Researcher: How does a small helical binder grip a site where an exposed aromatic ring and aliphatic side chains lie among charged groups? The target is a single-strand DNA-binding protein from Herbiconiux.

Target sequence: MSTRTITGNLPADPEQITVGSIQITKFRVIENTGDYWRGEWVAHDTPTTHFVEARFELGQNALGSLNKGDAVIVIGAEHTKSWGDDTNRQYGRVLQAHHIGLDLARAKSGTTITTPN

Starting minibinder: DEEEEEEALEGESDYDRAYRILVTVVDYYALFIANGSLSERDKRRVRRLIRRARRLGAMSKLQRAFVEEFEAALN

Modelled complex:
């Protein structure tokens, strides 16, 4: 298993798909990549989009807790998945989430951190 | 011994390992749902993976329910 940690923001609310009798929560995370240049962070022009899946209780919790705009840290295993017919297969990377957390260091415009009532 | 500490620093508990195994089993389940069946080789692999996850003794409630359903469907 190739473990990865990513950070970024959700461009949209999580969605749930049903496979047989189980549910899988899916969401995207937009990670702004860049390099340090003379001690300053210089963002790349094109951010990296991560496609994340969460299963079982983690998936239920993500569906109920995450919203568009949230800043998150995701730890998981990255897999290459394929789709399409036998002659025109396409490939994409999917992160199978193991841990998901709110990234309090990276609150962004439109992200609200609220205490429970 | 310090070697066990390095495994713990990788962050994988028995729960984490069981989750990782069962992520793979869900992939087989998706194939089963899509195709209506699995090959006998794939069935044997699924059963082996489930046995490994059970031996860890750390499956969650939803994981146990899923495993029971999938095993019943493979009979």
């Amino acid at each position: 298993m190739s473990t990865r940690t990513i950070t970024g923001n959700l461009p949209a609310d999580p969605e749930q798909i049903t496979v047989g009798s189980i549910q899988i929560t899916k969401f995207r995370v937009i990670e702004n990549t860049g390099d340090y240049w003379r001690g300053e962070w210089v963002a790349h022009d094109t951010p990296t989009t991560h496609f994340v899946e969460a299963r079982f209780e983690l998936g239920q919790n993500a569906l109920g807790s995450l919203n568009k705009g949230d800043a998150v840290i995701v730890i998981g295993a990255e897999h290459t998945k394929s789709w399409g017919d036998d002659t025109n297969r396409q490939y994409g990377r999917v992160l199978q989430a193991h841990h998901i957390g709110l990234d309090l260091a990276r609150a962004k415009s439109g992200t609200t951190i609220t205490t429970p009532n | 011994d310090e070697e066990e500490e390095e495994e713990a620093l990788e962050g994988e508990s028995d729960y984490d390992r069981a989750y990782r195994i069962l992520v793979t089993v869900v992939d087989y389940y998706a194939l089963f749902i899509a195709n209506g069946s699995l090959s006998e080789r794939d069935k044997r692999r699924v059963r082996r993976l489930i046995r490994r996850a059970r031996r860890l003794g750390a499956m969650s409630k939803l994981q146990r329910a899923f495993v029971e359903e999938f095993e019943a469907a493979l009979n």

Modeller: It has to cover the greasy surface while leaving polar groups with partners or water. The target's Phe56 lies between Arg55 and Glu57, and the binder meets this stretch with its first and third helices. All structures and binding effects here are computed predictions, untested by experiment. Each variant is compared with the reference, the best design so far.

Researcher: What does p.Leu62Lys do in the third helix?

Modeller: It scores below the reference. Like leucine, lysine lies against the target's Phe56 and Glu57 and keeps a backbone hydrogen bond to Glu57. New contacts appear around target His98 and His99, but a charged side chain probably makes a poorer cover for the ring.

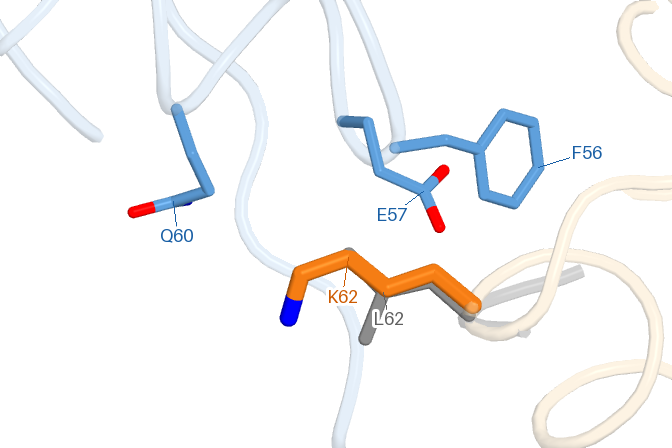
Position 62 in p.Leu62Lys near target Phe56, Glu57 and Gln60, with the old side chain gray, the new one orange and target residues blue. These views use one predicted model apiece and draw its polar contacts as dashes; the text follows the consensus of the predictions, so the two can differ.

Researcher: And the opposite charge, p.Leu62Asp?

Modeller: That ranks far lower. Aspartate still touches target Phe56, but the backbone hydrogen bond disappears and its carboxylate sits near that of Glu57, suggesting repulsion.

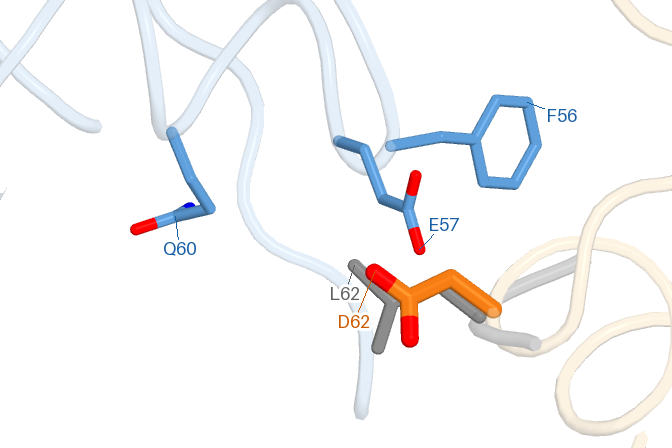
The p.Leu62Asp swap beside target Phe56 and Glu57.

Researcher: What about p.Arg20Phe, in the first helix?

Modeller: It ranks lower. Arginine only grazes the target's Met1, whereas phenylalanine rests on its Ala77 and His98. The added contact does not explain the drop.

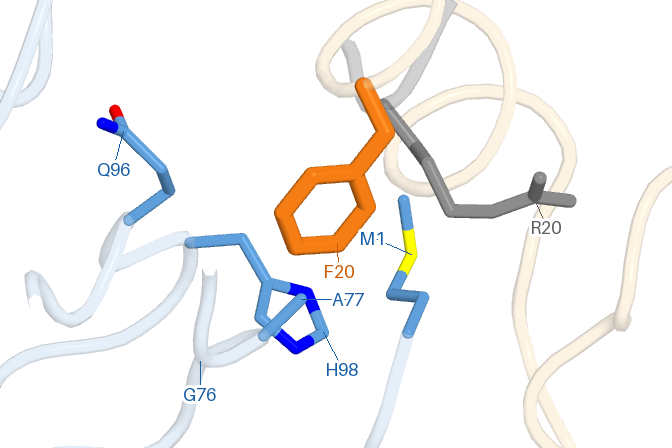
The p.Arg20Phe swap with target Met1, Ala77 and His98.

Researcher: How does p.Leu22Val fare on the same helix?

Modeller: The variant scores far below the reference. Valine still reaches target Phe56, but the binder's Tyr19 leaves that ring, and its Val23 and Asp27 lose a hydrogen bond and a salt bridge to target Arg55. Contacts form near target His99, so the shorter side chain may let the helix settle differently.

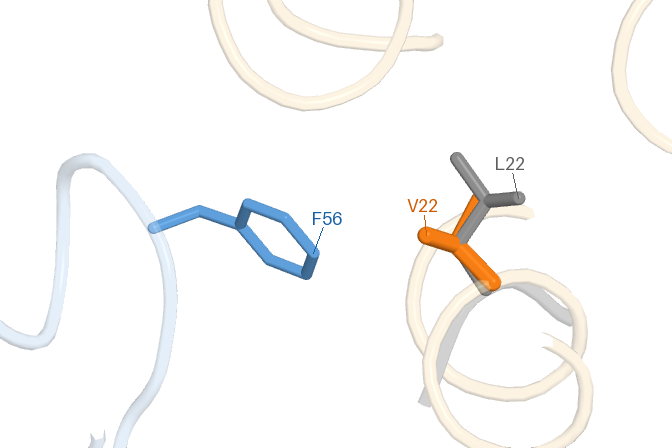
The p.Leu22Val swap next to target Phe56.

Researcher: One turn along, what comes of p.Val26Ile?

Modeller: It also ranks far lower. Isoleucine touches the target's Ile22, Arg55 and Phe56 just as valine does, yet the same two polar links to Arg55 break. The extra bulk plausibly crowds the arginine.

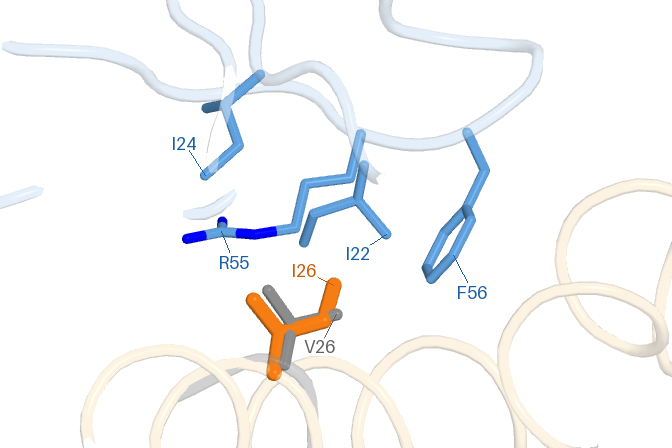
The p.Val26Ile swap among target Ile22, Arg55 and Phe56.

Researcher: Back in the third helix, p.Leu62His?

Modeller: Far below the reference. Histidine hydrogen-bonds to target Glu57 but gives up leucine's backbone bond and its contact with Phe56. A polar partner seems a poor trade for covering that ring.

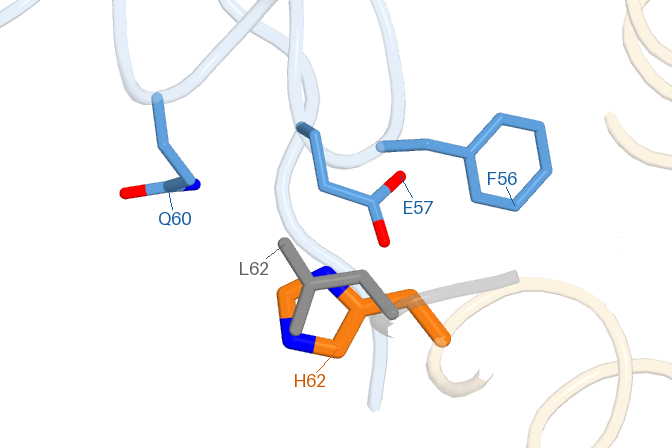
The p.Leu62His swap near target Phe56 and Glu57.

Researcher: What happens with p.Val26Ser?

Modeller: This variant scores above the reference and replaces it. Serine exchanges valine's packing for a hydrogen bond to target Arg55. Elsewhere, binder Leu9 picks up target Met1, while binder Tyr29 lets go of target Val19. Taken with the isoleucine result, this suggests that the space beside Arg55 suits a small polar group.

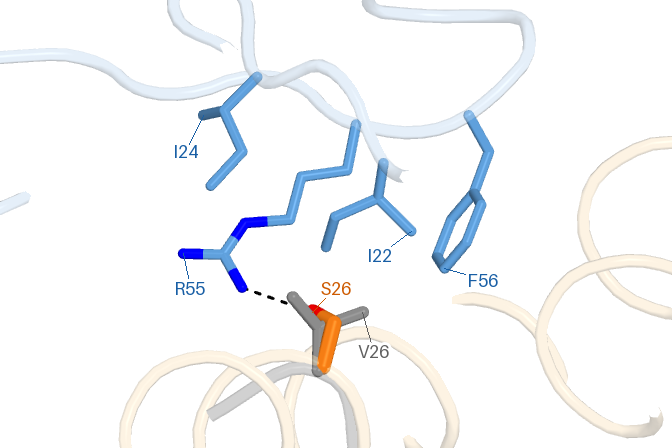
The p.Val26Ser swap with target Ile22, Arg55 and Phe56.

Researcher: With Ser26 in place, how does p.Tyr19Arg do in the first helix?

Modeller: It ranks lower. Tyrosine hydrogen-bonds to the backbone of target Arg55 and Ala97 while nestling against Phe56, Leu58, Ala97 and His98. Arginine offers only a bond to the His98 backbone, apparently too little to replace both jobs.

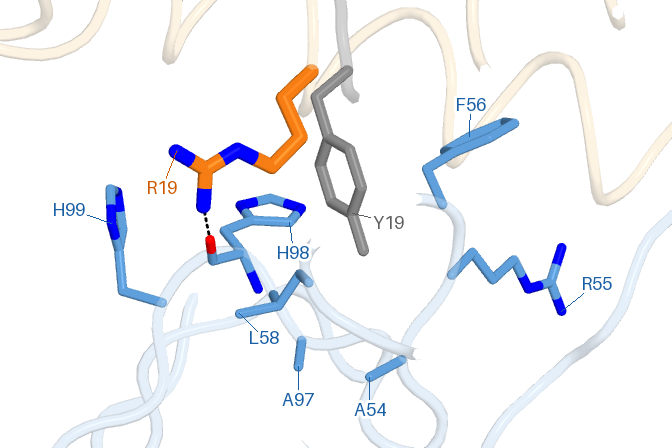
The p.Tyr19Arg swap amid target Arg55, Phe56, Leu58, Ala97 and His98.

Researcher: And p.Glu69Leu, in the third helix?

Modeller: It scores level with the reference, so glutamate stays. Leucine leans on target Ser21 instead of hydrogen-bonding to it, and binder Tyr29 loses a bond to that serine too. These bonds appear to matter little, or the packing compensates.

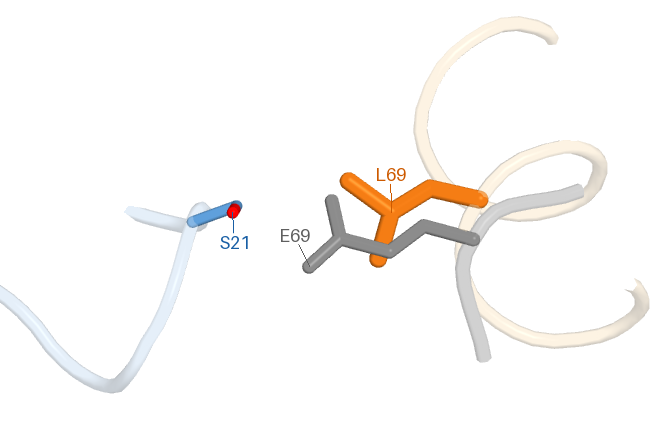
The p.Glu69Leu swap beside target Ser21.

Researcher: What of p.Lys61Arg, near the start of that helix?

Modeller: The rank is about the same. Lysine hardly meets target Glu57, while arginine bonds to it through the backbone, an interaction that needs no particular side-chain charge.

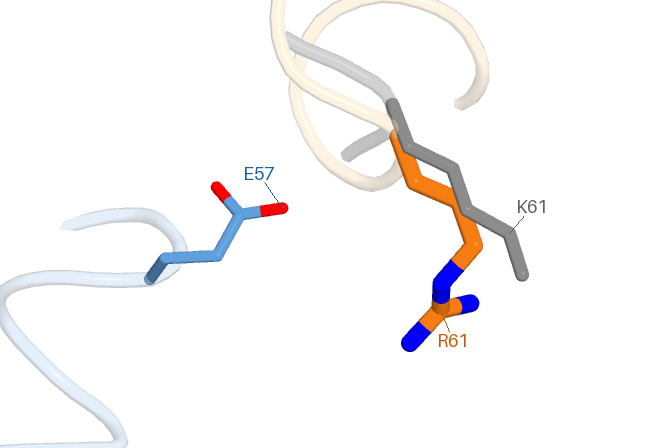
The p.Lys61Arg swap near target Glu57.

Researcher: Does p.Glu69Asp change anything?

Modeller: It roughly ties with the reference. The shorter acid loses the hydrogen bond and only brushes target Ser21, again suggesting that this bond is dispensable.

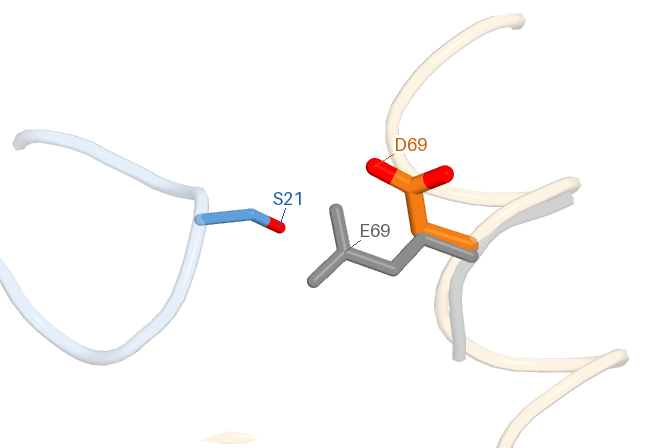
The p.Glu69Asp swap with target Ser21.

Researcher: How does p.Leu62Lys behave now that the binder carries Ser26?

Modeller: Again it scores below the reference. Lysine keeps leucine's contacts and adds target Gln60, while binder Leu9 slips off target Met1. On both backgrounds, an uncharged hydrocarbon seems the better neighbour for the target's Phe56.

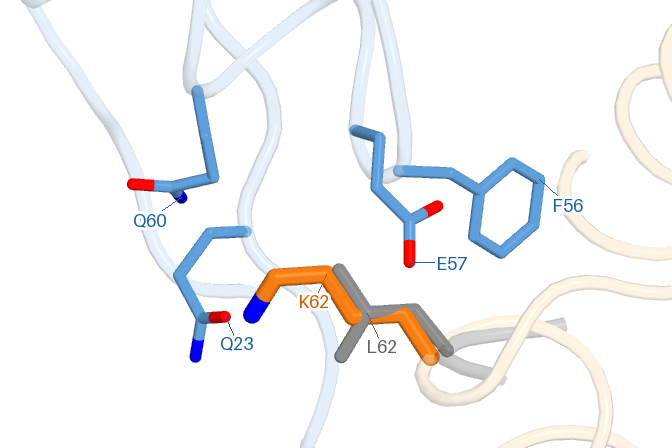
The p.Leu62Lys swap on the Ser26 background, with target Phe56, Glu57 and Gln60.

Researcher: What about a different aromatic ring, p.Tyr19Trp?

Modeller: That ranks lower. Tryptophan retains contact with target Ala97 and His98 but loses Phe56, Leu58 and both backbone hydrogen bonds. Tyrosine's shape and hydroxyl probably matter more than aromatic surface alone.

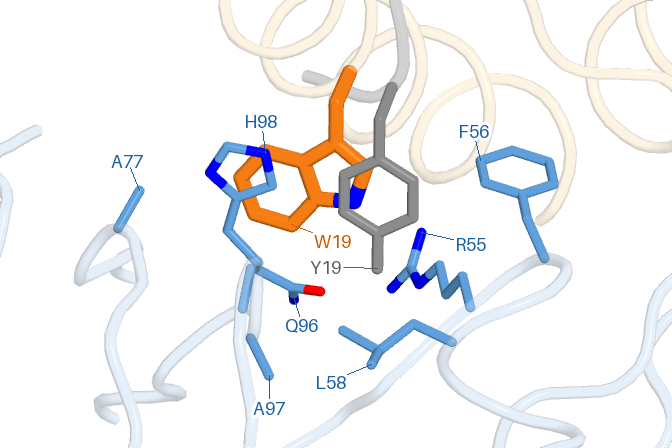
The p.Tyr19Trp swap near target Phe56, Leu58, Ala97 and His98.

Researcher: And removing the side chain, p.Tyr19Gly?

Modeller: It too scores below the reference. Glycine makes no lasting contact with the target, and binder Leu22 comes away from target Phe56. Glycine's flexibility may also loosen the helix.

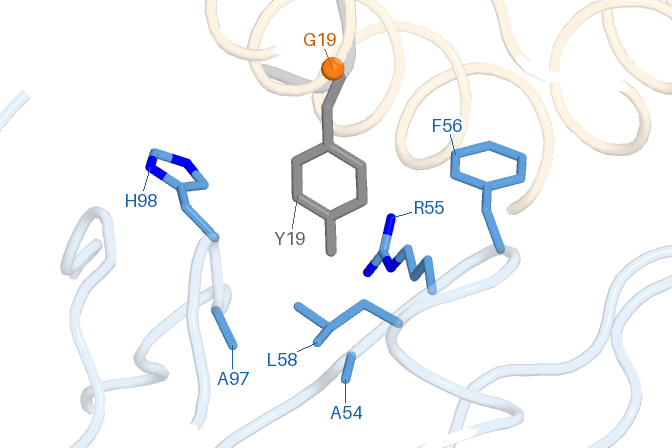
The p.Tyr19Gly swap with target Arg55, Phe56, Leu58 and Ala97.

Researcher: Further along the first helix, what does p.Ala30Ile do?

Modeller: It ranks higher and becomes the reference. Alanine scarcely reaches target Val19, whereas isoleucine lies against both Val19 and Ile22. The larger side chain likely fills a gap and shields these nonpolar loop-side residues from water.

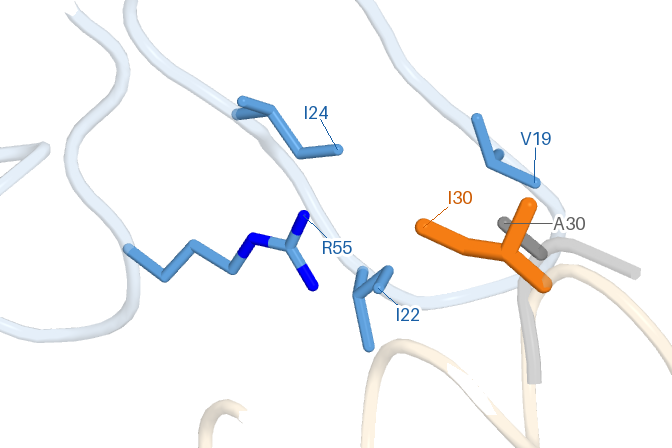
The p.Ala30Ile swap beside target Val19 and Ile22.

Researcher: With Ser26 and Ile30 carried forward, how is p.Asp27Asn?

Modeller: It scores about even, and aspartate is kept. The salt bridge to target Arg55 becomes a neutral hydrogen bond, so a polar partner appears sufficient here without a full charge.

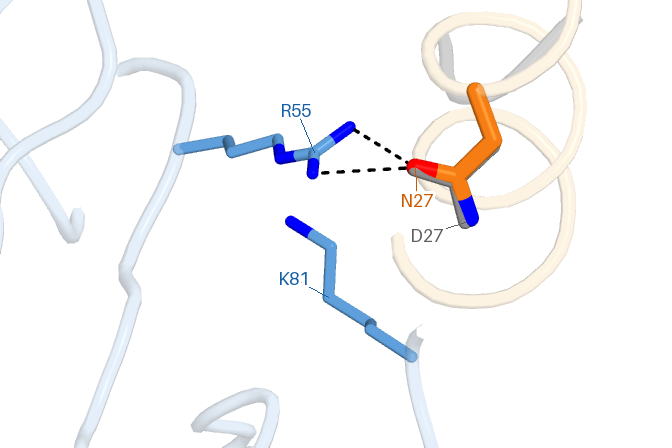
The p.Asp27Asn swap with target Arg55 and Lys81.

Researcher: And p.Asp1Ser, at the binder's amino terminus?

Modeller: Its rank is essentially unchanged. Neither residue holds a contact with the target.

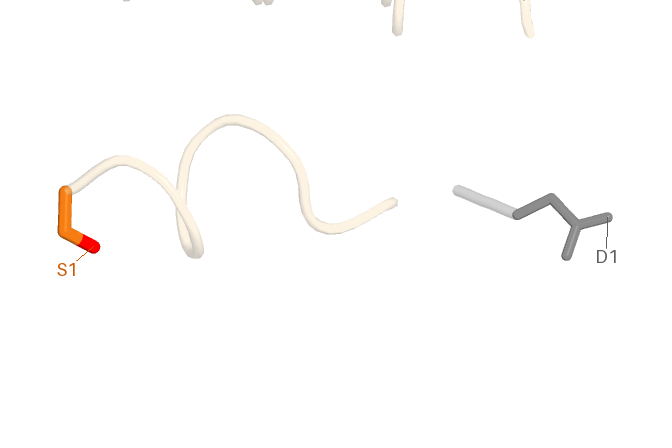
The p.Asp1Ser swap, with the old binder overlaid on the new pose and no target residue close enough to draw.

Researcher: What does p.Lys61Pro do?

Modeller: It ranks alongside the reference, which stays. In the reference, Lys61 makes a backbone hydrogen bond to target Glu57. Proline lacks an amide hydrogen and only skims that residue, but the loss seems tolerable, and proline often fits at the start of a helix.

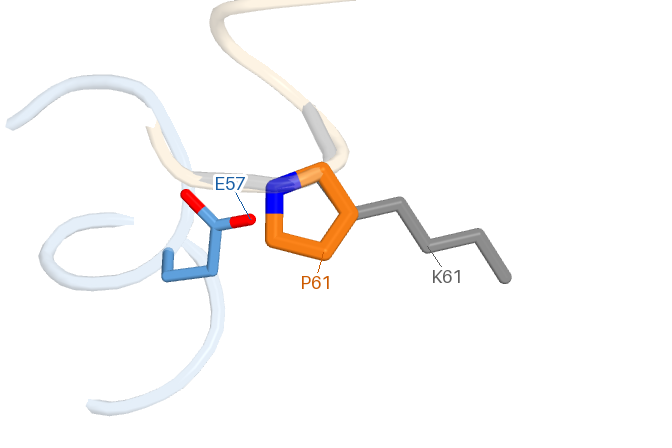
The p.Lys61Pro swap next to target Glu57.

Researcher: Which design comes out best overall?

Modeller: The one carrying p.Val26Ser and p.Ala30Ile. It ranks far higher than the starting design, and its interface is predicted with confidence.

Final sequence: DEEEEEEALEGESDYDRAYRILVTVSDYYILFIANGSLSERDKRRVRRLIRRARRLGAMSKLQRAFVEEFEAALN

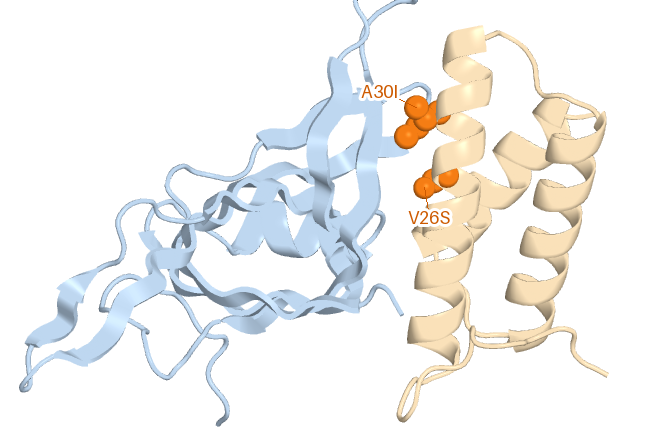
The final complex, with the target pale blue, the binder pale orange and the side chains that differ from the start shown as orange spheres.

Researcher: So what does this target want from a binder?

Modeller: The predictions favor a nonpolar collar around the target's Phe56, including binder Leu22, Leu62 and Phe66, with Tyr19 both packing there and hydrogen-bonding to the target backbone. Beside target Arg55, they favor a small serine at binder position 26 and a hydrogen-bond acceptor, charged or neutral, at 27. The target's Val19 to Ile22 loop is best met by isoleucine at binder position 30, alongside Tyr29 and Ile33, though those two and Phe66 are not varied here.

Binder positions 1, 61 and 69 tolerate the swaps tried. The predictions argue against replacing Tyr19, shortening Leu22, adding bulk at 26, placing phenylalanine at 20, or putting a polar or charged side chain at 62, especially aspartate or histidine.